Scientist: The target is a thioesterase superfamily protein from Chloroflexaceae.

Target sequence: MDDITLQNRPAKAAAEERMAEIILPHQTNGYGTMFGGDVMALMDKAAAIAALRFCRLPVVTASTERIDFRTPIGQGEIVEAFSRVIYVGRRSMVVRVHLFAEHPLIGDRRLCTTGYFSMVAINPDGGPSPTVPQLLLLDDEARAEHAIGAEIHAAIAARRNAGKR

Starting binder: SKLSEEEFFEETVKRLDERGVPSAMFRNSILAFFLVKKPGESREDALARYAKIIKDANADGLVPEEDLNAFLEIMEELV

The two are predicted to dock like this:
């Protein structure tokens, strides 16, 4: 991968990635609801899968945006995370993650939260900063999500100056 | 005796939480270290190289520098 991490990458469309798991007792508090940290960890993993498959480079999480934990998720529920790269910079990606939950015997599937993860690709060899593929926008949904990703990217850039001393 | 990859991951998360560093921001960074590490390379050499890589990835300072430094110090203790 040495040359491809240092050169222009062919543009590609992003796939919708899916993962699912059943929520176990150790992931819940004394009321049987999932800890926010475990919700975050699940969504971050989903974001990483989408970013890894899109760019085929190691990735790190730079920020998380707009995630709320107001919808409780119970022990024994099935959770599904759907993730897609919606915006790309040179080495950065914004990944959208939708998190759903449902009762395993009833269904009643519901959207629990939507979050955005800023992911940064790294060069595993320690050389120059890598480049990720440009994002092909093949339909109106992709274009709409890209606009949201652009807003996220711009907000991150504005916050950058506040984080430096 | 070196920690397994799973033990290394879990202990790093634990120590980040103990220092009040948001460990969720670093889970993928722990995993990326093991993706960067080459077969036959010592963990210590891999970490020295990885530290330069991840600092470059944070050139815009989105991850607070004190948090990134704490993360790297913890990894140095555990390799």
């Amino acid at each position: 991968m040495d040359d491809i991490t240092l050169q222009n990458r062919p543009a590609k469309a992003a796939a919708e990635e899916r993962m699912a798991e059943i929520i176990l007792p150790h992931q819940t508090n004394g009321y049987g609801t999932m800890f926010g940290g475990d919700v975050m960890a699940l969504m971050d993993k989903a974001a990483a899968i989408a970013a890894l498959r899109f760019c085929r480079l190691p990735v790190v999480t730079a920020s998380t945006e707009r995630i709320d934990f107001r919808t409780p998720i119970g022990q024994g529920e099935i959770v599904e995370a759907f993730s897609r790269v919606i915006y790309v910079g040179r080495r950065s990606m914004v990944v959208r993650v939708h998190l759903f939950a449902e009762h395993p015997l009833i269904g009643d599937r519901r959207l629990c939260t939507t979050g955005y993860f800023s992911m940064v690709a790294i060069n595993p060899d320690g050389g120059p900063s890598p480049t990720v593929p440009q994002l092909l926008l093949l339909d109106d949904e992709a274009r709409a999500e890209h606009a949201i990703g652009a807003e996220i990217h711009a907000a991150i850039a504005a916050r950058r100056n506040a984080g430096k001393r | 005796s070196k920690l397994s990859e799973e033990e290394f991951f879990e202990e790093t998360v634990k120590r980040l939480d103990e220092r009040g560093v948001p460990s969720a921001m670093f889970r993928n960074s722990i995993l990326a270290f093991f993706l960067v590490k080459k077969p036959g390379e010592s963990r210590e050499d891999a970490l020295a190289r990885y530290a330069k890589i991840i600092k470059d990835a944070n050139a815009d300072g989105l991850v607070p520098e004190e948090d990134l430094n704490a993360f790297l110090e913890i990894m140095e203790e555990l390799v």

All structures and outcomes here are computed predictions, not measurements.

Does changing the binder's leucine 35 to isoleucine and tyrosine 50 to glutamine reduce its predicted affinity?

Colleague: Yes, sharply. Leu35 originally rests against target Pro58, and Tyr50 grazes target Val60 and Ile122. The variant cannot be placed reliably, so its contacts offer no explanation. The parent sequence, our best so far, changes only when a variant improves on it.

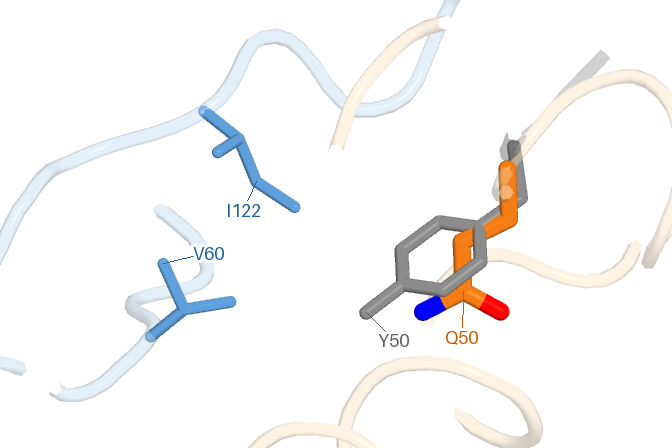
Binder tyrosine 50 (gray) to glutamine (orange), with target Val60 and Ile122 (blue). Dashes in these pictures mark polar contacts in a single prediction; the description keeps to bonds found in a majority of the models.

Scientist: How do leucine 35 to methionine and alanine 48 to lysine affect the bound state?

Colleague: It is predicted to be stabilised, and both replacements enter the parent sequence. Met35 keeps target Pro58 and also reaches Leu52, while binder position 48 makes no lasting contact either way. Flexible methionine may fit this hydrophobic patch better, though its effect is not isolated.

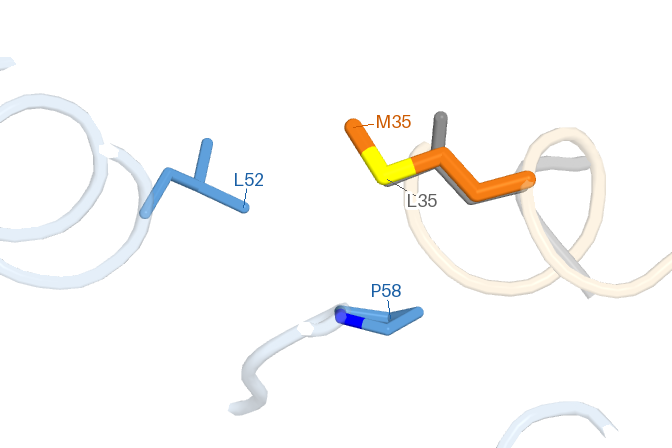
Leucine 35 to methionine, with target Leu52 and Pro58.

Scientist: True or false: alanine 32 to serine with valine 63 to leucine would cost some binding.

Colleague: False; predicted binding is about the same, and neither is kept. Position 32 still skims target Pro58, Val59, Val60 and Ile122, and position 63 still meets target Ala62. Elsewhere, gains and losses may cancel.

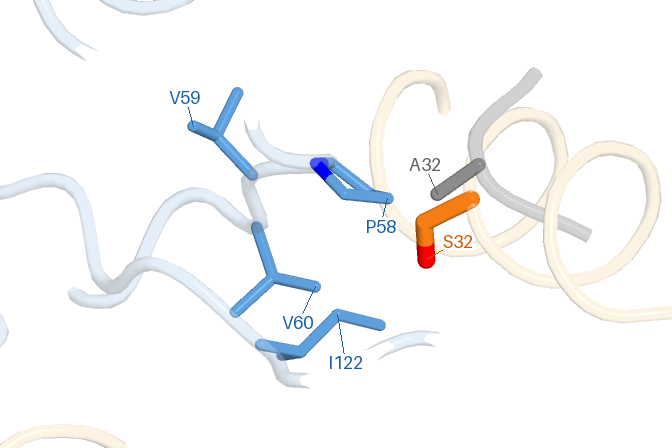
Alanine 32 to serine, with target Pro58, Val59, Val60 and Ile122.

Scientist: Summarise the binding consequence of glycine 61 to leucine.

Colleague: Reduced binding is predicted. In this binder loop, leucine reaches target Ala62 and Val120, where glycine has no steady contact. However, binder Asp56 loses its hydrogen bond and salt bridge to target Arg91, which may outweigh the gains, even with binder Asp60 taking over the bridge.

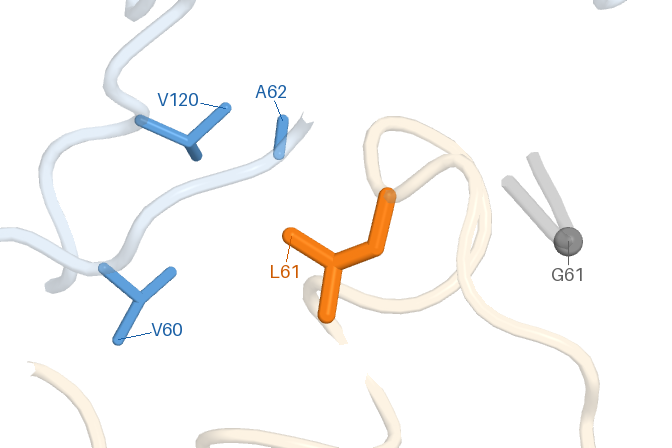
Glycine 61 to leucine, with the old binder overlaid on the new pose near target Val60, Ala62 and Val120.

Scientist: Do serine 29 to phenylalanine and valine 36 to phenylalanine reduce affinity?

Colleague: Yes, predicted affinity falls greatly. In the parent sequence's second helix, Ser29 brushes target Val60 and Val36 sits against target Pro124. No dependable bound arrangement emerges for the variant, so crowding by the rings is only a guess.

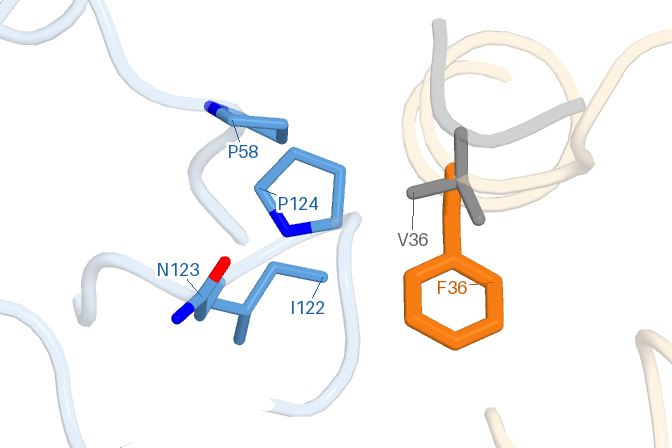
Valine 36 to phenylalanine, with target Pro58, Ile122, Asn123 and Pro124.

Scientist: How would you characterise the impact of asparagine 28 to glutamine?

Colleague: The modelled bound state is stabilised, and Gln28 is carried forward. Asn28 hydrogen-bonds to target Asp44 and Thr61. Glutamine gives up Thr61 but still bonds to Asp44 and now lies against target Ala48. Its extra methylene probably lets it combine polar bonding with packing.

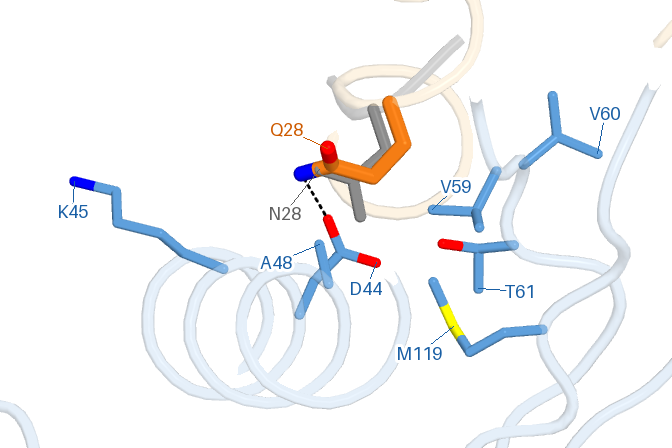
Asparagine 28 to glutamine, with target Asp44, Ala48 and Thr61.

Scientist: True or false: arginine 27 to valine with alanine 57 to tyrosine would cost binding.

Colleague: True, a large loss is predicted. Val27 lacks arginine's contact with target Ala41. Tyr57 presses on target Arg91 and Ile122, which alanine only grazes, and bonds to the Asn123 backbone. Yet binder Asp56 loses its hold on Arg91, perhaps displaced by the ring.

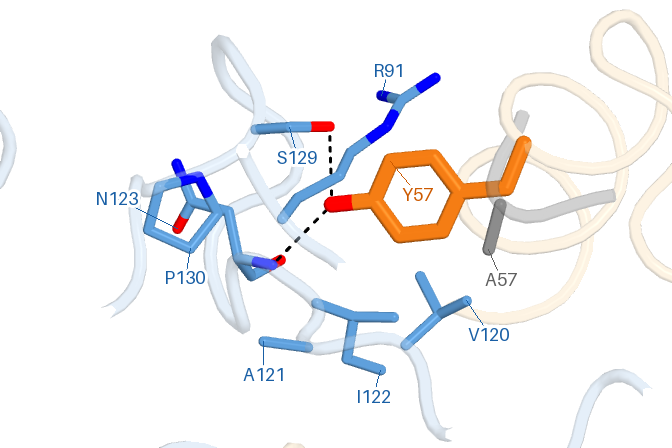
Alanine 57 to tyrosine, with target Arg91, Ile122 and Asn123.

Scientist: Summarise what isoleucine 53 to phenylalanine does to binding.

Colleague: Greatly reduced binding is expected. Ile53, in the third helix, fits against target Ile122 and Gly126; phenylalanine retains only Gly126. A branched aliphatic chain seems to suit this spot better than a flat ring, despite new contacts elsewhere.

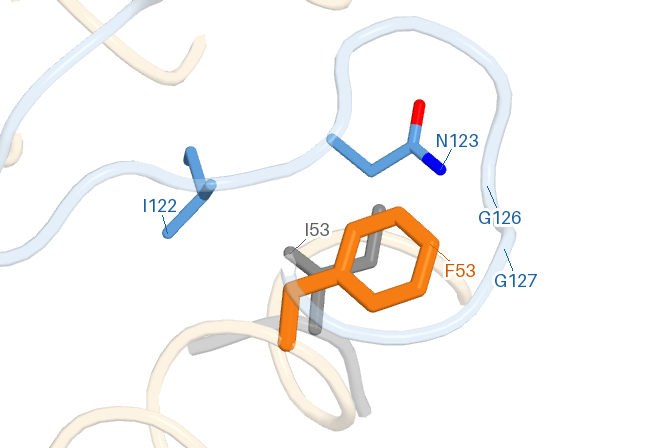
Isoleucine 53 to phenylalanine, with target Ile122 and Gly126.

Scientist: Do glutamine 28 to tryptophan and serine 29 to tyrosine reduce affinity?

Colleague: Yes, computed affinity drops steeply. Trp28 covers target Ala48 and Leu52, while Tyr29 engages target Val60 and Thr61 more fully than serine. The hydrogen bond to target Asp44 disappears, though, and added bulk apparently cannot compensate.

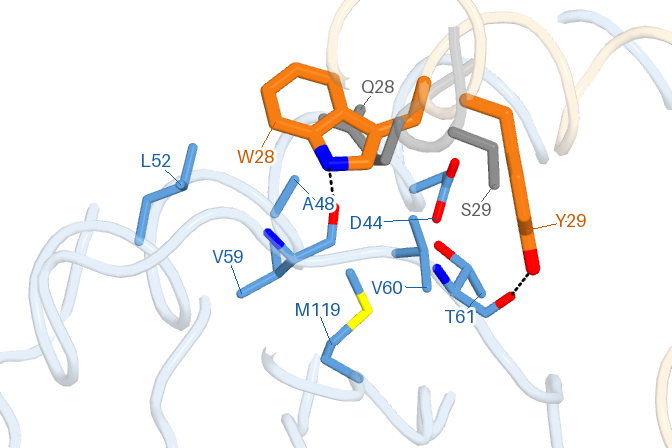
Glutamine 28 to tryptophan and serine 29 to tyrosine, with target Asp44, Ala48, Leu52, Val60 and Thr61.

Scientist: What do methionine 25 to proline and leucine 62 to glycine do to the bound state?

Colleague: It is strongly destabilised in the prediction. Pro25 keeps target Thr61 but loses Ser63 and Thr64. Gly62 trades packing against target Ala62, Ser63 and Ile156 for a backbone hydrogen bond to Ala62. Both remove hydrophobic surface, and proline may also distort the second helix.

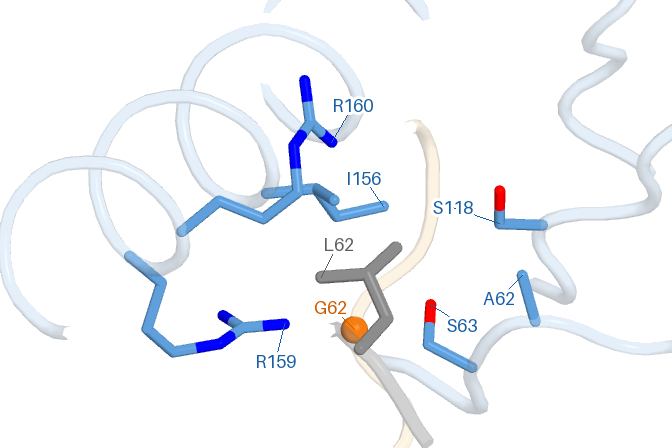
Leucine 62 to glycine, with target Ala62, Ser63 and Ile156.

Scientist: True or false: aspartate 60 to threonine with leucine 62 to tyrosine would cost binding.

Colleague: True, predicted binding weakens. Neutral Thr60 cannot keep aspartate's salt bridge to target Arg160. Tyr62 retains target Ala62 but loses Ser63 and Ile156. Either replacement could be responsible.

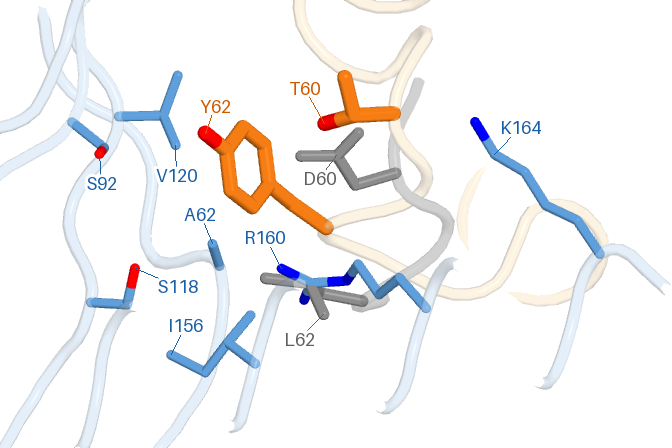
Aspartate 60 to threonine and leucine 62 to tyrosine, with target Ala62, Ile156 and Arg160.

Scientist: Summarise the binding consequence of alanine 24 to isoleucine.

Colleague: Predicted binding is essentially unaltered, so the parent sequence stands. Position 24 keeps target Met40 and exchanges Ala41 for Asp44, apparently an even trade.

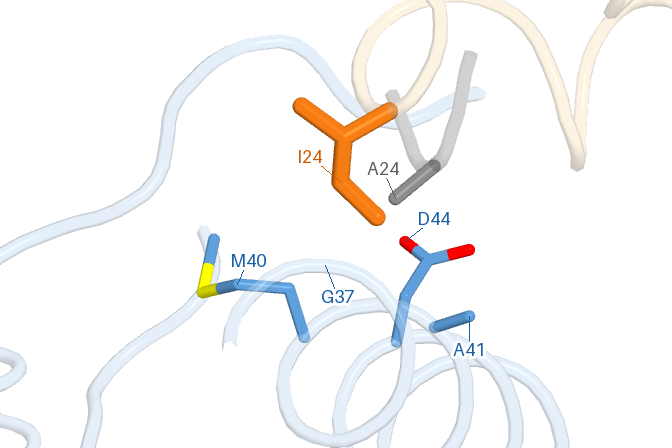
Alanine 24 to isoleucine, with target Met40, Ala41 and Asp44.

Scientist: Do arginine 27 to asparagine and serine 29 to phenylalanine reduce affinity?

Colleague: Yes, modelled affinity falls. Phe29 sits more firmly on target Val60 than serine, but the shorter Asn27 scarcely reaches target Ala41. Binder Asp56 also loses target Arg91, and binder Leu62 loses target Ile156, suggesting a wider shift.

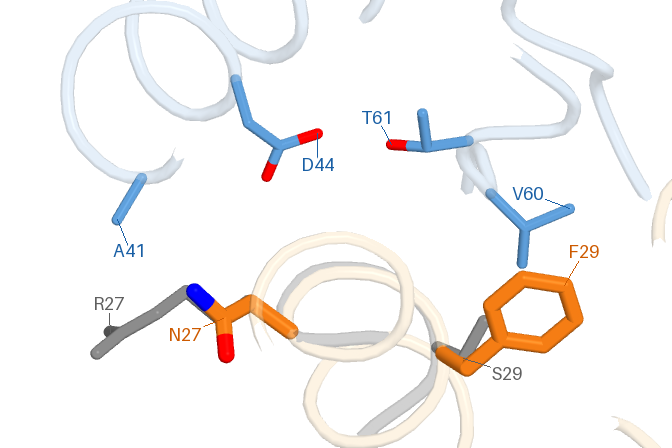
Arginine 27 to asparagine and serine 29 to phenylalanine, with target Ala41, Asp44, Val60 and Thr61.

Scientist: How would you characterise the impact of methionine 25 to tyrosine with arginine 27 to serine?

Colleague: The computed bound state is greatly destabilised. Tyr25 reaches target Met40 and hydrogen-bonds to Thr64, but leaves Thr61 and Ser63. Ser27 loses target Ala41. Methionine may follow the target strand better than a rigid ring, though the two effects cannot be separated.

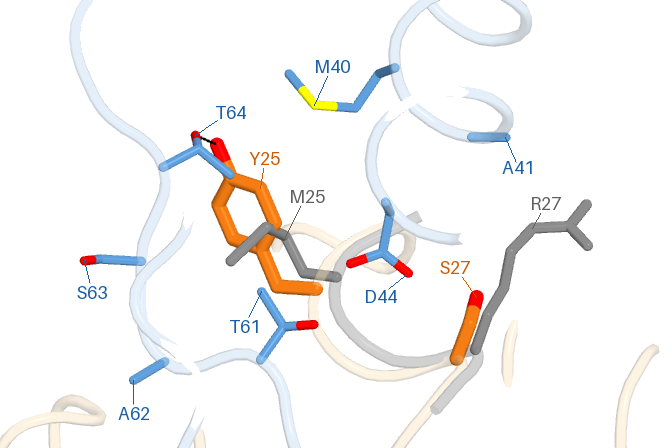
Methionine 25 to tyrosine and arginine 27 to serine, with target Met40, Ala41, Thr61, Ser63 and Thr64.

Scientist: True or false: glutamine 28 to asparagine with alanine 51 to glutamate would cost binding.

Colleague: True, a loss is predicted. Asn28 regains its bond to target Thr61 but leaves Ala48, while binder position 51 has no stable contact before or after. This fits the earlier preference for glutamine, although glutamate may contribute.

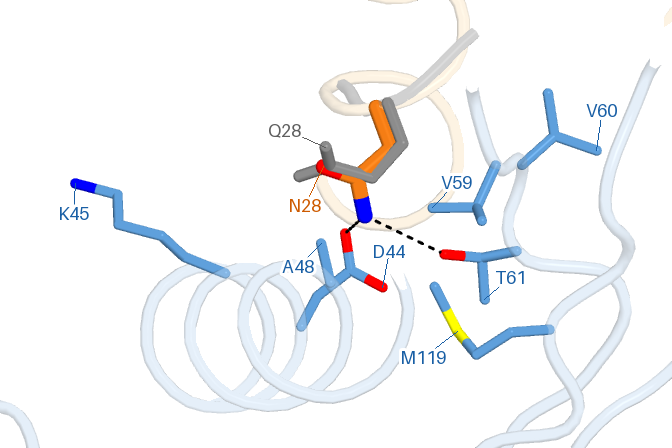
Glutamine 28 to asparagine, with target Asp44, Ala48 and Thr61.

Scientist: Summarise the consequence of alanine 24 to isoleucine with glycine 61 to leucine.

Colleague: Enhanced binding is predicted, and both join the parent sequence. Ile24 again meets target Met40 and Asp44, and Leu61 adds target Ala62 and Val120. Binder Gln28 gains packing against target Asp44, and binder Met35 against target Leu52. Neither replacement helps alone, so they may cooperate, but the lone Leu61 variant has Asn28, so the background could also matter.

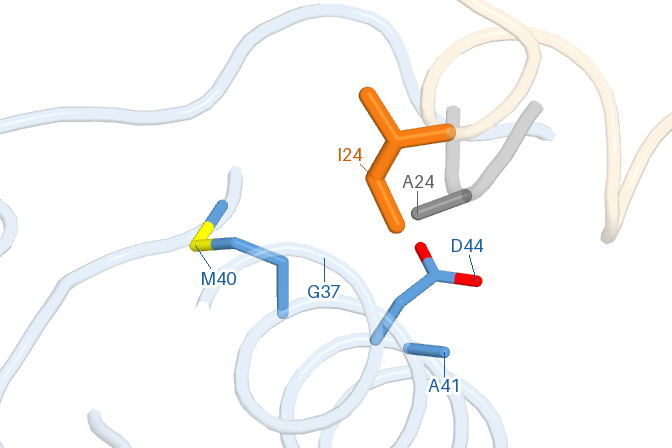
Alanine 24 to isoleucine, with target Gly37, Met40, Ala41 and Asp44.

Scientist: Do isoleucine 24 to phenylalanine and arginine 27 to phenylalanine reduce affinity?

Colleague: Yes, expected affinity declines. Phe24 keeps target Met40 and swaps Asp44 for Ala41 and Thr64; Phe27 meets Ala41 as arginine does. Binder Met25, Gln28 and Met35 each lose packing, so the rings may unseat their helix.

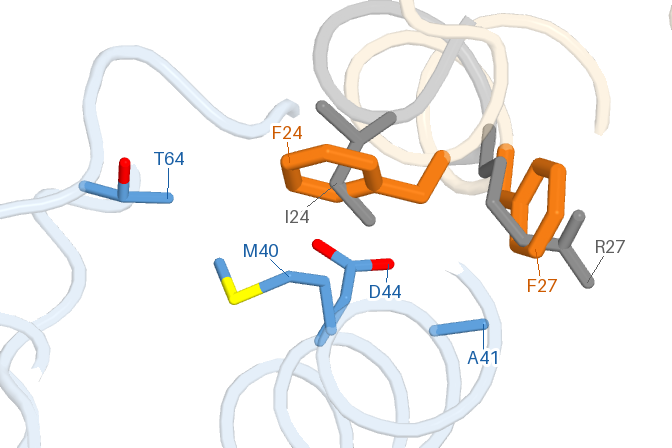
Isoleucine 24 and arginine 27 each to phenylalanine, with target Met40, Ala41, Asp44 and Thr64.

Scientist: How do alanine 32 to glutamate and valine 63 to tyrosine affect the bound state?

Colleague: It is predicted to be strongly destabilised. Both original residues touch the target only lightly. Glu32 now presses against target Pro58 and Ile122, while Tyr63 covers target Thr61 and Ala62 and bonds to the Thr61 backbone. Placing a charge on a hydrophobic patch is plausibly costly, though tyrosine's bulk may share the blame.

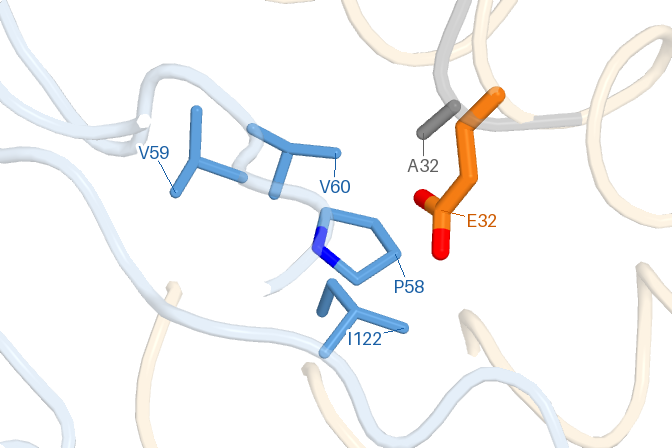
Alanine 32 to glutamate, with target Pro58, Val59, Val60 and Ile122.

Scientist: Which design is best overall?

Colleague: The one carrying Ile24, Gln28, Met35, Lys48 and Leu61, which is predicted to bind far better than the start.

Final binder: SKLSEEEFFEETVKRLDERGVPSIMFRQSILAFFMVKKPGESREDALKRYAKIIKDANADLLVPEEDLNAFLEIMEELV

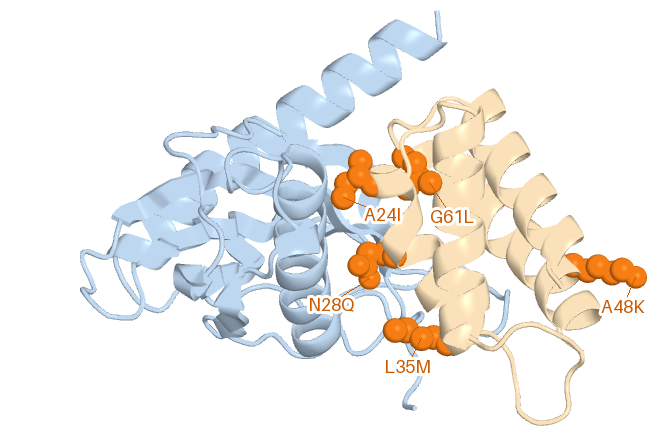
The final complex, with the target pale blue, the binder pale orange and side chains that differ from the start as orange spheres.

Scientist: What does this target want from a binder?

Colleague: The predictions favour non-aromatic hydrophobic side chains around a few polar anchors. On the binder's second helix, Ile24 meets target Met40, Met25 follows target Thr61 to Ser63, and Met35 spans target Leu52 and Pro58. Gln28 supplies an amide that bonds to target Asp44 while reaching Ala48, and long Arg27 rests on target Ala41.

Further along, they favour branched Ile53 against target Ile122, acidic Asp60 near target Arg91 and Arg160, and Leu62 against target Ile156. Leu61 suits target Ala62 and Val120 when accompanied by binder Ile24 and Gln28.

They disfavour phenylalanine at binder position 53. Variants that replace Arg27, put proline at 25, charge position 32 or strip the side chain from 62 also fare worse, although each includes another replacement. Every variant introducing an aromatic ring loses predicted binding, even when it adds contacts.